User: The target is an immunity protein Imm33 domain-containing protein from Actinomycetaceae.

Target sequence: MADTQSPEIPEFIPKSGACLVTNTILSGEGRLKWCVREESARPEDNGWRFFSHIDTDEYLADPSNFTVISFNHAIRIEPAVMGLYDLPVGTDVQLVVDEKGRRFMDNETGDVVIGPSSDGDSPEDTHED

Starting minibinder: SLLDQILDVLENDNLDEEFREELQEVLEALENGNEEEAEARFRRVIRRFMRRRRRITRKVVREAFGLNQ

A model of the two together, with the target as the first chain:
């Protein structure tokens, strides 16, 4: 039975191009974790590369473990990705997930780039005036 | 917190052994109260990790987008 009824991926960002993801992200075996934006290889390539938290270096060395998908498809899988679109080539971030939520953190600076900045622990109360 | 970031990465049972060992050294520095050192080490470790992965995947990017030159 061939059902041509496919849910359309919403066009969260018009004309946002394509990106590269590992198949563990597509299958749901791994969660999107490591994100880097590189120079586009072709006009349709927006430069984003996404790896899951479980991907090993061996897994990443095999081209058959990757799929090119639209950036809007990546957003459907992980909505937080929407905020990455305007970040420049060279961006290198990770998705951190904890009980307070999801946030992207810059791998160079450690700053929260997107998401709640509730990363602060309860500091010692040392108020002195 | 830096601790939450380290633990999030270490959650993966499939980490490469070298990467896991480097993160455990960062965690040790943090446990010893050397938070500034631990953060600097963590950033260096993650930068190296991602640089290696970008190198490994260079061929993959070329093949995925049909570039064989």
């Amino acid at each position: 039975m061939a059902d041509t009824q496919s849910p359309e991926i919403p066009e969260f960002i018009p004309k946002s191009g394509a990106c590269l993801v590992t198949n563990t992200i597509l299958s749901g075996e791994g969660r999107l974790k490591w994100c880097v934006r590189e120079e586009s290889a072709r006009p349709e390539d927006n430069g984003w590369r996404f790896f899951s938290h479980i991907d090993t270096d061996e897994y990443l060395a095999d081209p058959s473990n990757f799929t090119v998908i639209s950036f809007n498809h990546a957003i459907r899988i992980e909505p937080a990705v929407m905020g990455l679109y305007d970040l420049p080539v060279g961006t290198d971030v990770q998705l951190v997930v904890d009980e307070k939520g999801r946030r992207f953190m810059d791998n160079e600076t450690g700053d929260v780039v997107i998401g709640p900045s509730s990363d602060g622990d309860s500091p010692e109360d040392t108020h002195e005036d | 917190s830096l601790l939450d970031q380290i633990l999030d990465v270490l959650e993966n049972d499939n980490l490469d052994e070298e990467f896991r060992e480097e993160l455990q050294e960062v965690l040790e520095a943090l446990e010893n109260g050397n938070e500034e050192e631990a953060e600097a080490r963590f950033r260096r470790v993650i930068r190296r990790f991602m640089r290696r992965r970008r190198r490994i995947t260079r061929k993959v990017v070329r093949e995925a987008f049909g570039l064989n030159q």

Reply: All structures and outcomes discussed here are computed predictions, plausible but unconfirmed by measurement.

User: What does Q5M+N12Q+N14P do to the binder?

Reply: This candidate is predicted to bind worse, so the starting design remains the parent. Binder Asn12 hydrogen-bonds to the backbone of target His53 and touches target Ile54, whereas Gln12 only rests against His53. Binder Met5 keeps target Met105 but loses Val96, and Pro14 merely grazes the target. The lost contacts may explain the decline, but no replacement is isolated.

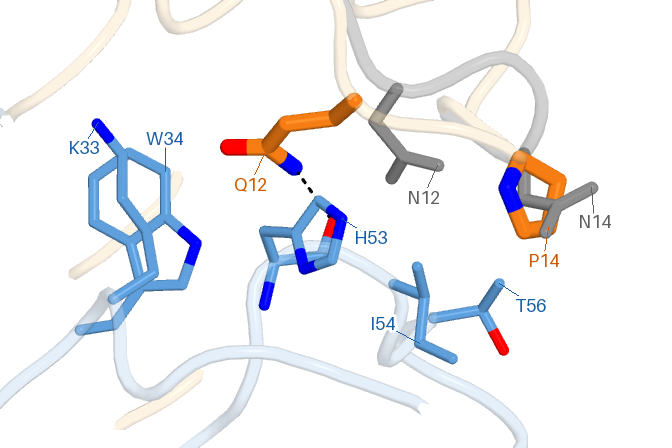
N12Q and N14P near target His53, Ile54 and Thr56, with old side chains gray, new ones orange and target residues blue. Each close-up shows one of several predicted models, with close polar atoms joined by dashes; some don't hold up in repeat predictions, and the text doesn't count them.

User: What about Q5R+R54H+E63D?

Reply: Predicted affinity is far lower. No reliable bound arrangement emerges, so the new contacts are unknown. In the parent, binder Gln5 touches target Val96 and Met105, binder Glu63 touches target Pro63, and binder Arg54 forms a salt bridge with target Asp92. Histidine, shorter and mostly neutral, probably cannot sustain that bridge.

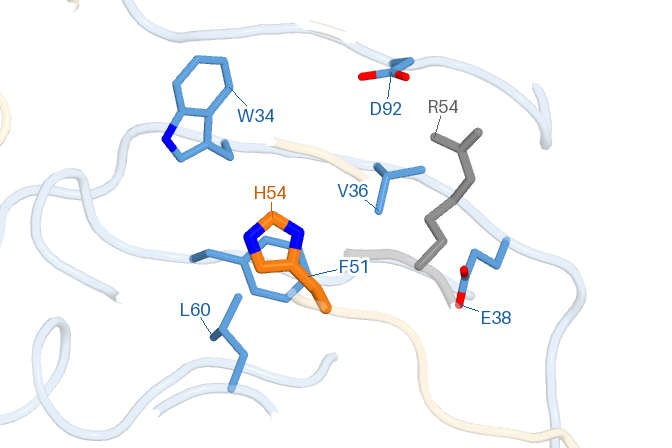
R54H laid onto the parent's pose, near target Val36, Glu38 and Asp92.

User: How does V9I fare?

Reply: It is computed to be favorable and becomes the parent. Both valine and isoleucine lean from the binder's first helix onto target Trp34, and the extra carbon probably covers the indole ring more fully. Elsewhere, binder Arg47 loosens its contact with target Glu108.

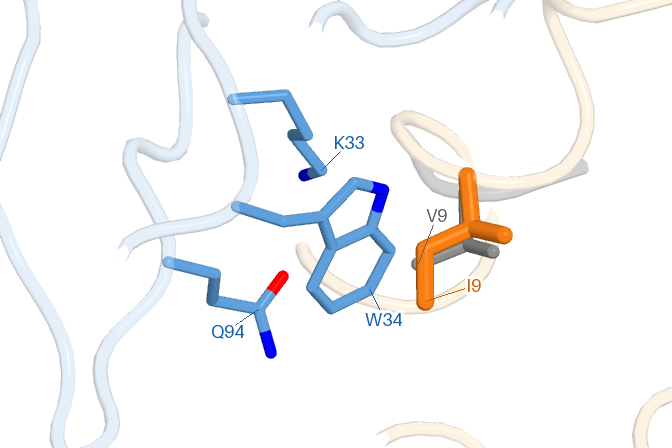
V9I beside target Lys33, Trp34 and Gln94.

User: And I46S?

Reply: The predicted effect is strongly negative. Ile46, on the binder's third helix, lies against target Trp34 and Asn107, while serine only brushes Asn107. In this parent, a small polar side chain seems to leave the tryptophan poorly covered.

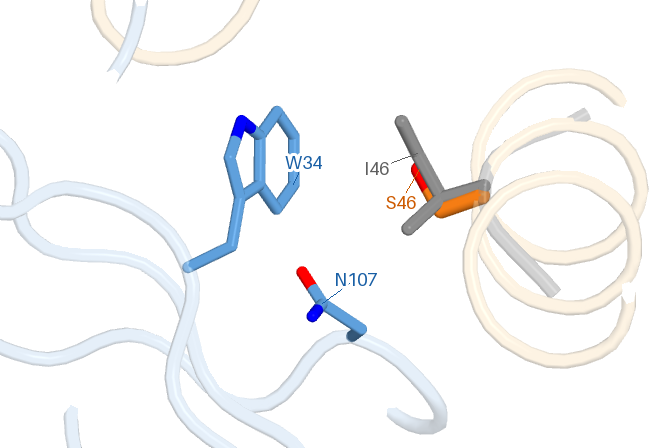
I46S next to target Trp34 and Asn107.

User: What happens with R53K?

Reply: Predicted affinity is essentially unchanged, and the parent stays. Binder Arg53 hydrogen-bonds to the backbone of target Asp55, pairs with Asp57 and touches Leu60. Lysine gives up the polar links and lays its chain against target Trp34, Phe51 and Leu60, while binder Arg43 gains hydrogen bonds to the target backbone. Gains and losses appear to cancel.

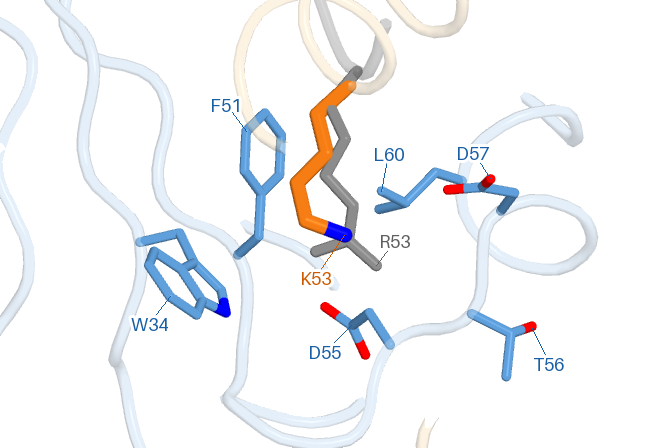
R53K among target Trp34, Phe51, Asp55, Asp57 and Leu60.

User: What about D4K+D8E+M50Q?

Reply: This candidate is computed to be unfavorable. Binder Lys4 forms a salt bridge with target Glu99, where Asp4 pairs with target Arg103. Binder Glu8 keeps the bridges to target Arg31 and Lys33 and adds a hydrogen bond to Val97's backbone, and binder Gln50 adds one to target Asp92. These contacts don't explain the loss, though placing a polar amide against target Trp34 may be costly.

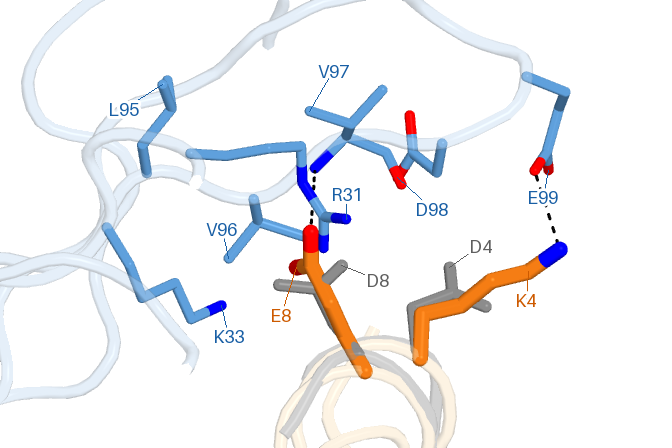
D8E and D4K near target Arg31, Lys33, Val97, Asp98 and Glu99.

User: And D8Q+F49A+M50F?

Reply: It is predicted to bind much worse. Neutral Gln8 on the binder loses the salt bridges to target Arg31 and Lys33. Binder Phe50 still meets target Trp34, but Ala49 cannot reach that ring, and binder Ile9 leaves it too. Lost charge pairing and lost packing could both contribute.

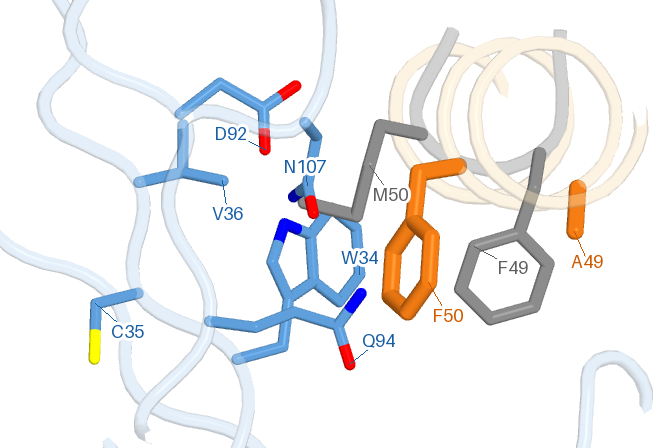
M50F and F49A around target Trp34, Asp92 and Asn107.

User: How does D4E+R53E+F65L do?

Reply: The predicted effect is strongly negative, and the binder cannot be placed with confidence. Binder Glu53 would put a negative charge near target Asp57, and binder Leu65 would remove the ring lying on target Ala41, Arg42, Asp45 and Val68. Either is a plausible cause, while D4E preserves its charge.

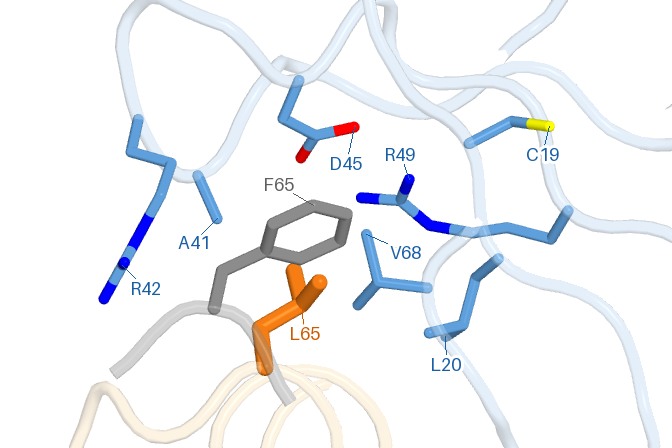
F65L with target Ala41, Arg42, Asp45 and Val68.

User: What does D8E+I9V+R52M give?

Reply: Predicted affinity is lower. Binder Glu8 pairs with target Lys33 but no longer Arg31, binder Val9 hardly reaches target Trp34, and binder Met52 forfeits the salt bridge to target Asp57. Undoing V9I probably accounts for part of the drop.

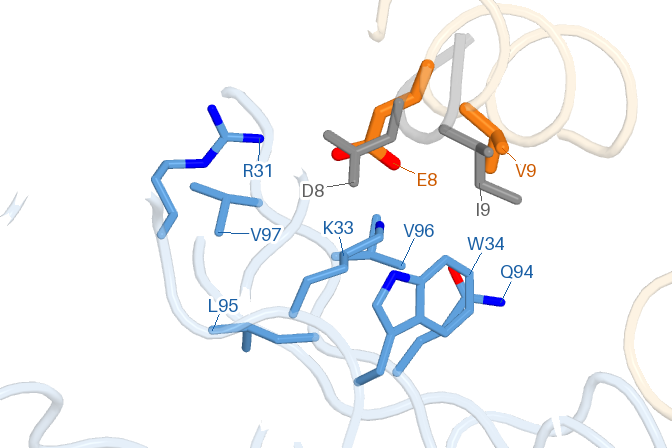
D8E and I9V near target Arg31, Lys33 and Trp34.

User: And D4A?

Reply: The predicted effect is neutral, so it isn't carried forward. Binder Asp4 sits close to the like charge of target Asp98 but pairs with target Arg103. Alanine simply touches Asp98, so removing both repulsion and attraction may even out.

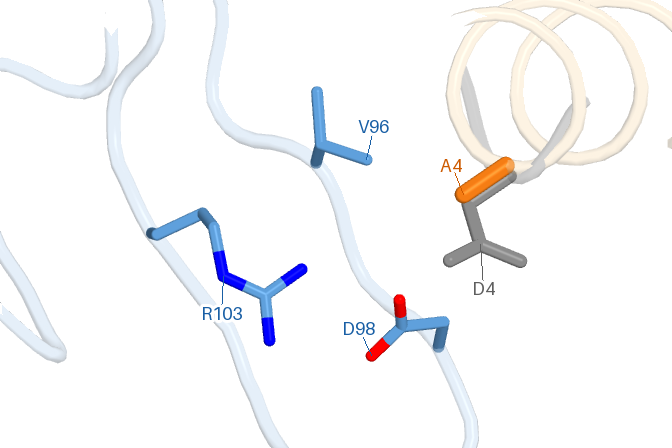
D4A beside target Val96, Asp98 and Arg103.

User: What about E63Y?

Reply: It is predicted to bind about as well as the parent, which stays. Glutamate and tyrosine at this binder position both rest on target Pro63, and the ring finds no additional partner.

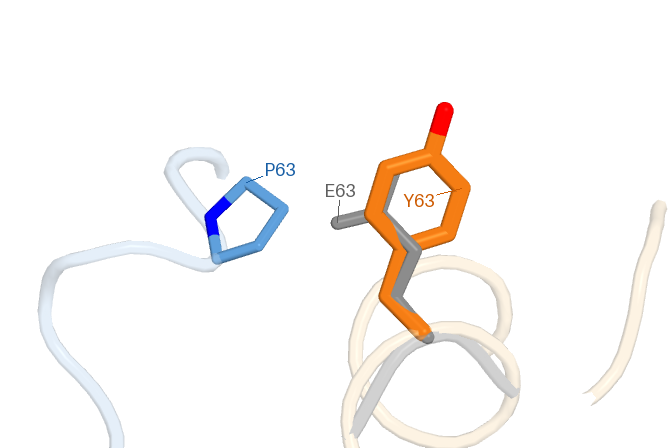
E63Y against target Pro63.

User: How does R47E+R54Q+E63I fare?

Reply: It is computed to be highly unfavorable. Binder Gln54 still touches target Val36 but lacks arginine's salt bridge to Asp92. Binder position 47 loses its faint contact with target Glu108 and now shares its charge, while Ile63 stays on target Pro63. Removing positive charge opposite these acidic residues is a likely cause.

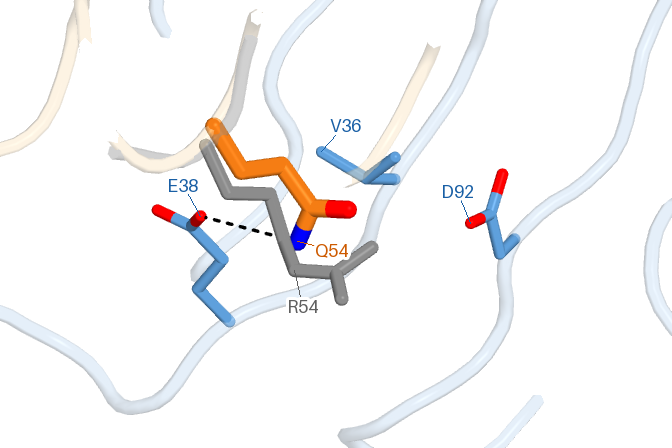
R54Q near target Val36, Glu38 and Asp92.

User: And R47F+R54S+F65Y?

Reply: Predicted affinity is much lower, with no dependable complex to inspect. The binder again gives up the arginines facing target Glu108 and Asp92, which suggests the same charge problem. Tyr65 adds a hydroxyl to the ring that meets target Asp45 and Val68 in the parent, but its share is unknown.

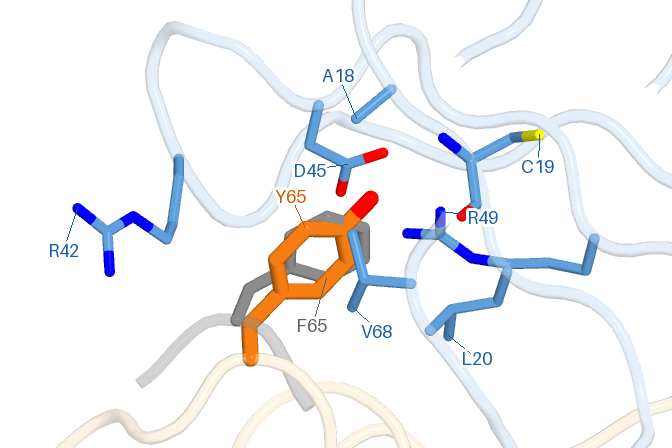
F65Y with target Leu20, Arg42, Asp45 and Val68.

User: What does M50F do alone?

Reply: This candidate is predicted to bind far worse. Binder Met50 touches target Trp34 and Asp92, whereas phenylalanine touches Trp34 and Asn107. Binder Ile9 and Phe49 both lose their hold on Trp34, so the rigid ring seems to crowd out neighbors that flexible methionine accommodates.

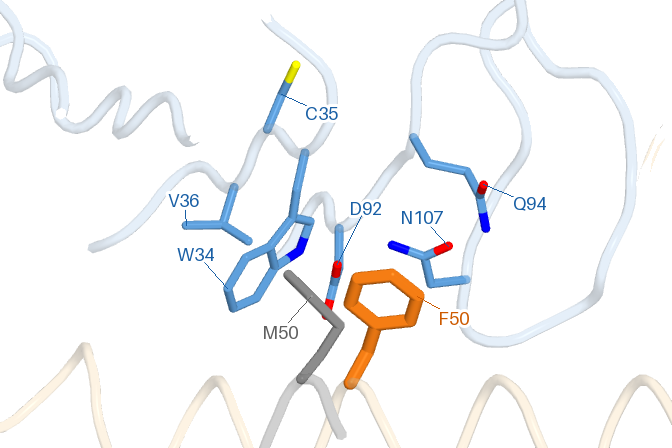
M50F beside target Trp34, Asp92 and Asn107.

User: What about I46S+F49I+R53K?

Reply: The predicted effect is positive, and this candidate becomes the parent. Binder Ser46 leaves target Trp34 but hydrogen-bonds to Gln94 and stays against Asn107. Binder Ile49 keeps contact with Trp34, and binder Lys53 trades arginine's polar links for packing on target Trp34 and Phe51.

Alone, I46S is computed to be very unfavorable and R53K neutral, so context matters. Perhaps Ile49 and Lys53 repack the tryptophan in a way that lets serine find its partner, but F49I is never seen alone.

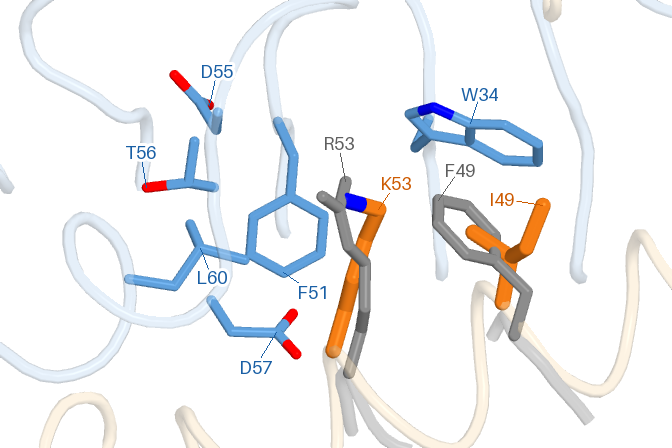
R53K and F49I around target Trp34, Phe51 and Leu60.

User: How does D16N+R62K+L67I do?

Reply: Predicted affinity is about level, so the parent stays. Binder Asn16 turns a like-charge encounter with target Asp57 into a hydrogen bond, but binder Glu11 loses its bridge to target Arg31. Binder Ile67 touches target Ala41 and Arg42 as leucine does, and position 62 has no lasting contact either way.

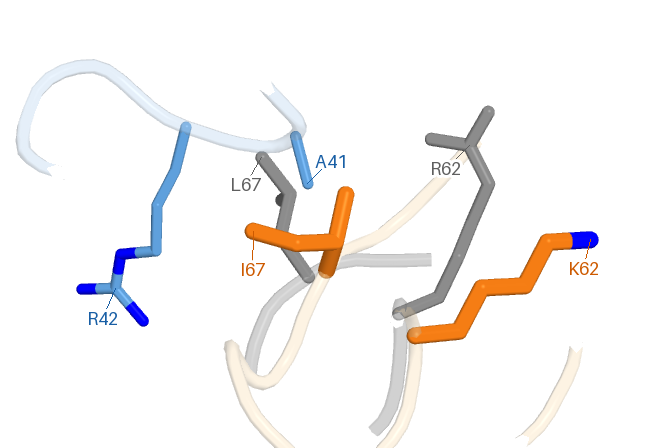
L67I and R62K, shown with target Ala41 and Arg42.

User: And E63D+F65I+L67R?

Reply: It is computed to be strongly unfavorable. Binder Ile65 gains target Leu20 but loses Asp45, Val68 and the backbone hydrogen bond to Arg42. Binder Arg67 leaves target Ala41 and Arg42, joining binder Asp63 at target Pro63. The whole binder shifts, and its Gln5 parts from target Val96 and Met105, suggesting that the C-terminal end helps set the pose.

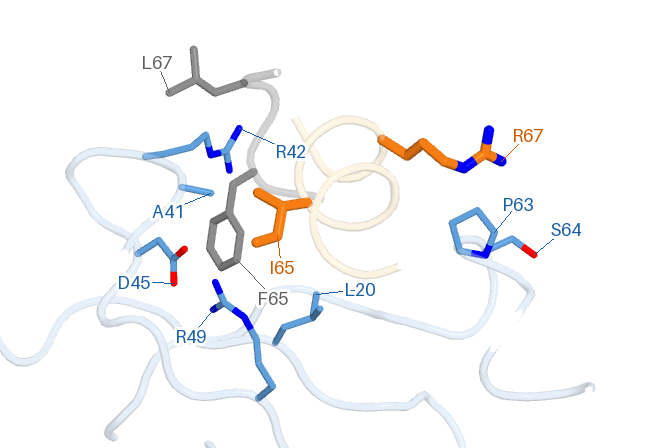
F65I and L67R near target Leu20, Ala41, Arg42 and Pro63.

User: What happens with F65E?

Reply: It is predicted to bind worse. Binder Glu65 still touches target Ala41 and Arg42, but loses Val68 and the backbone hydrogen bond, and brings its charge near target Asp45. Repulsion and reduced nonpolar contact probably both matter.

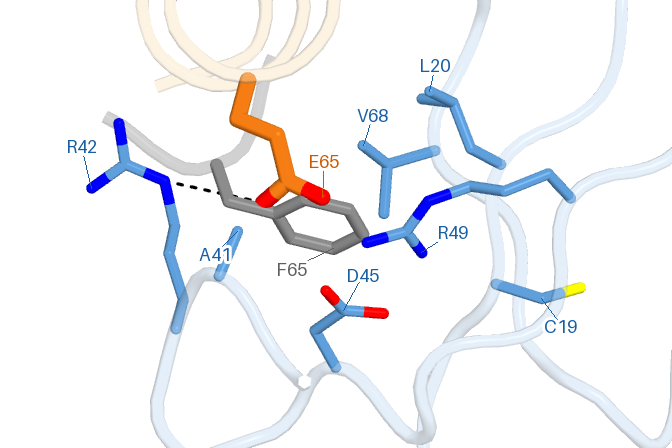
F65E among target Ala41, Arg42, Asp45 and Val68.

User: And E11Q?

Reply: The predicted effect is negligible, and the parent is kept. Binder Glu11 forms a salt bridge with target Arg31, while glutamine only skims Arg31 and His53, so that bridge appears dispensable.

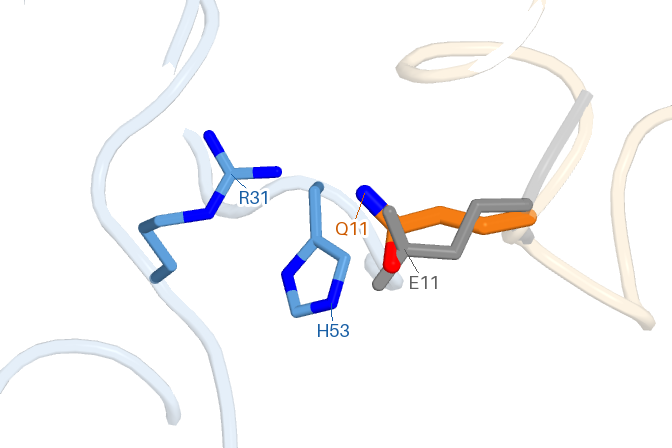
E11Q beside target Arg31 and His53.

User: Which design comes out best, and what does this target want?

Reply: The best carries V9I+I46S+F49I+R53K. It is predicted to bind better than the start, with a confidently modelled interface.

Final sequence: SLLDQILDILENDNLDEEFREELQEVLEALENGNEEEAEARFRRVSRRIMRRKRRITRKVVREAFGLNQ

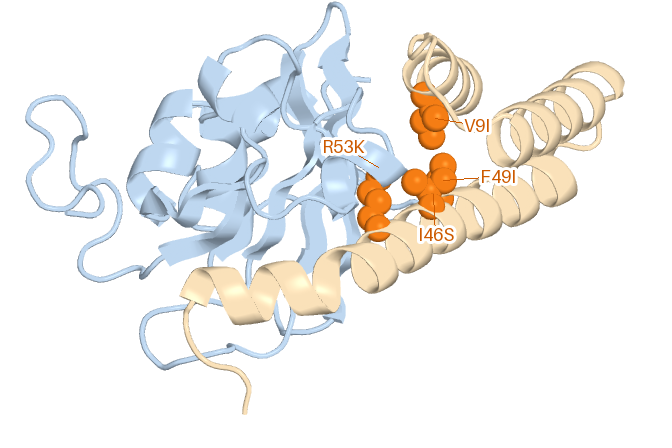
The final complex, with the target pale blue, the binder pale orange and side chains that differ from the start as orange spheres.

The predictions favor close nonpolar packing around target Trp34, supplied by binder Ile9, Ile49, Met50 and the chain of Lys53. They disfavor phenylalanine at 50, and support serine at 46 only alongside the replacements at 49 and 53. Binder Ile56, Thr57 and Val60 extend the packing across target Leu60 and Phe66, though no candidate varies them. At binder position 65, they favor phenylalanine against target Ala41, Arg42 and Val68, and disfavor an acid beside target Asp45.

Around this core they appear to favor complementary charges: binder Asp8 facing target Arg31 and Lys33, and binder Arg47, Arg52 and Arg54 facing target Glu108, Asp57 and Glu38, respectively, in the final complex. Every candidate lacking Arg54 is predicted to bind far worse, although all these charged positions change only in combinations. Binder positions 4, 11 and 63 each tolerate a single replacement with little predicted effect, making them the likeliest places for variation.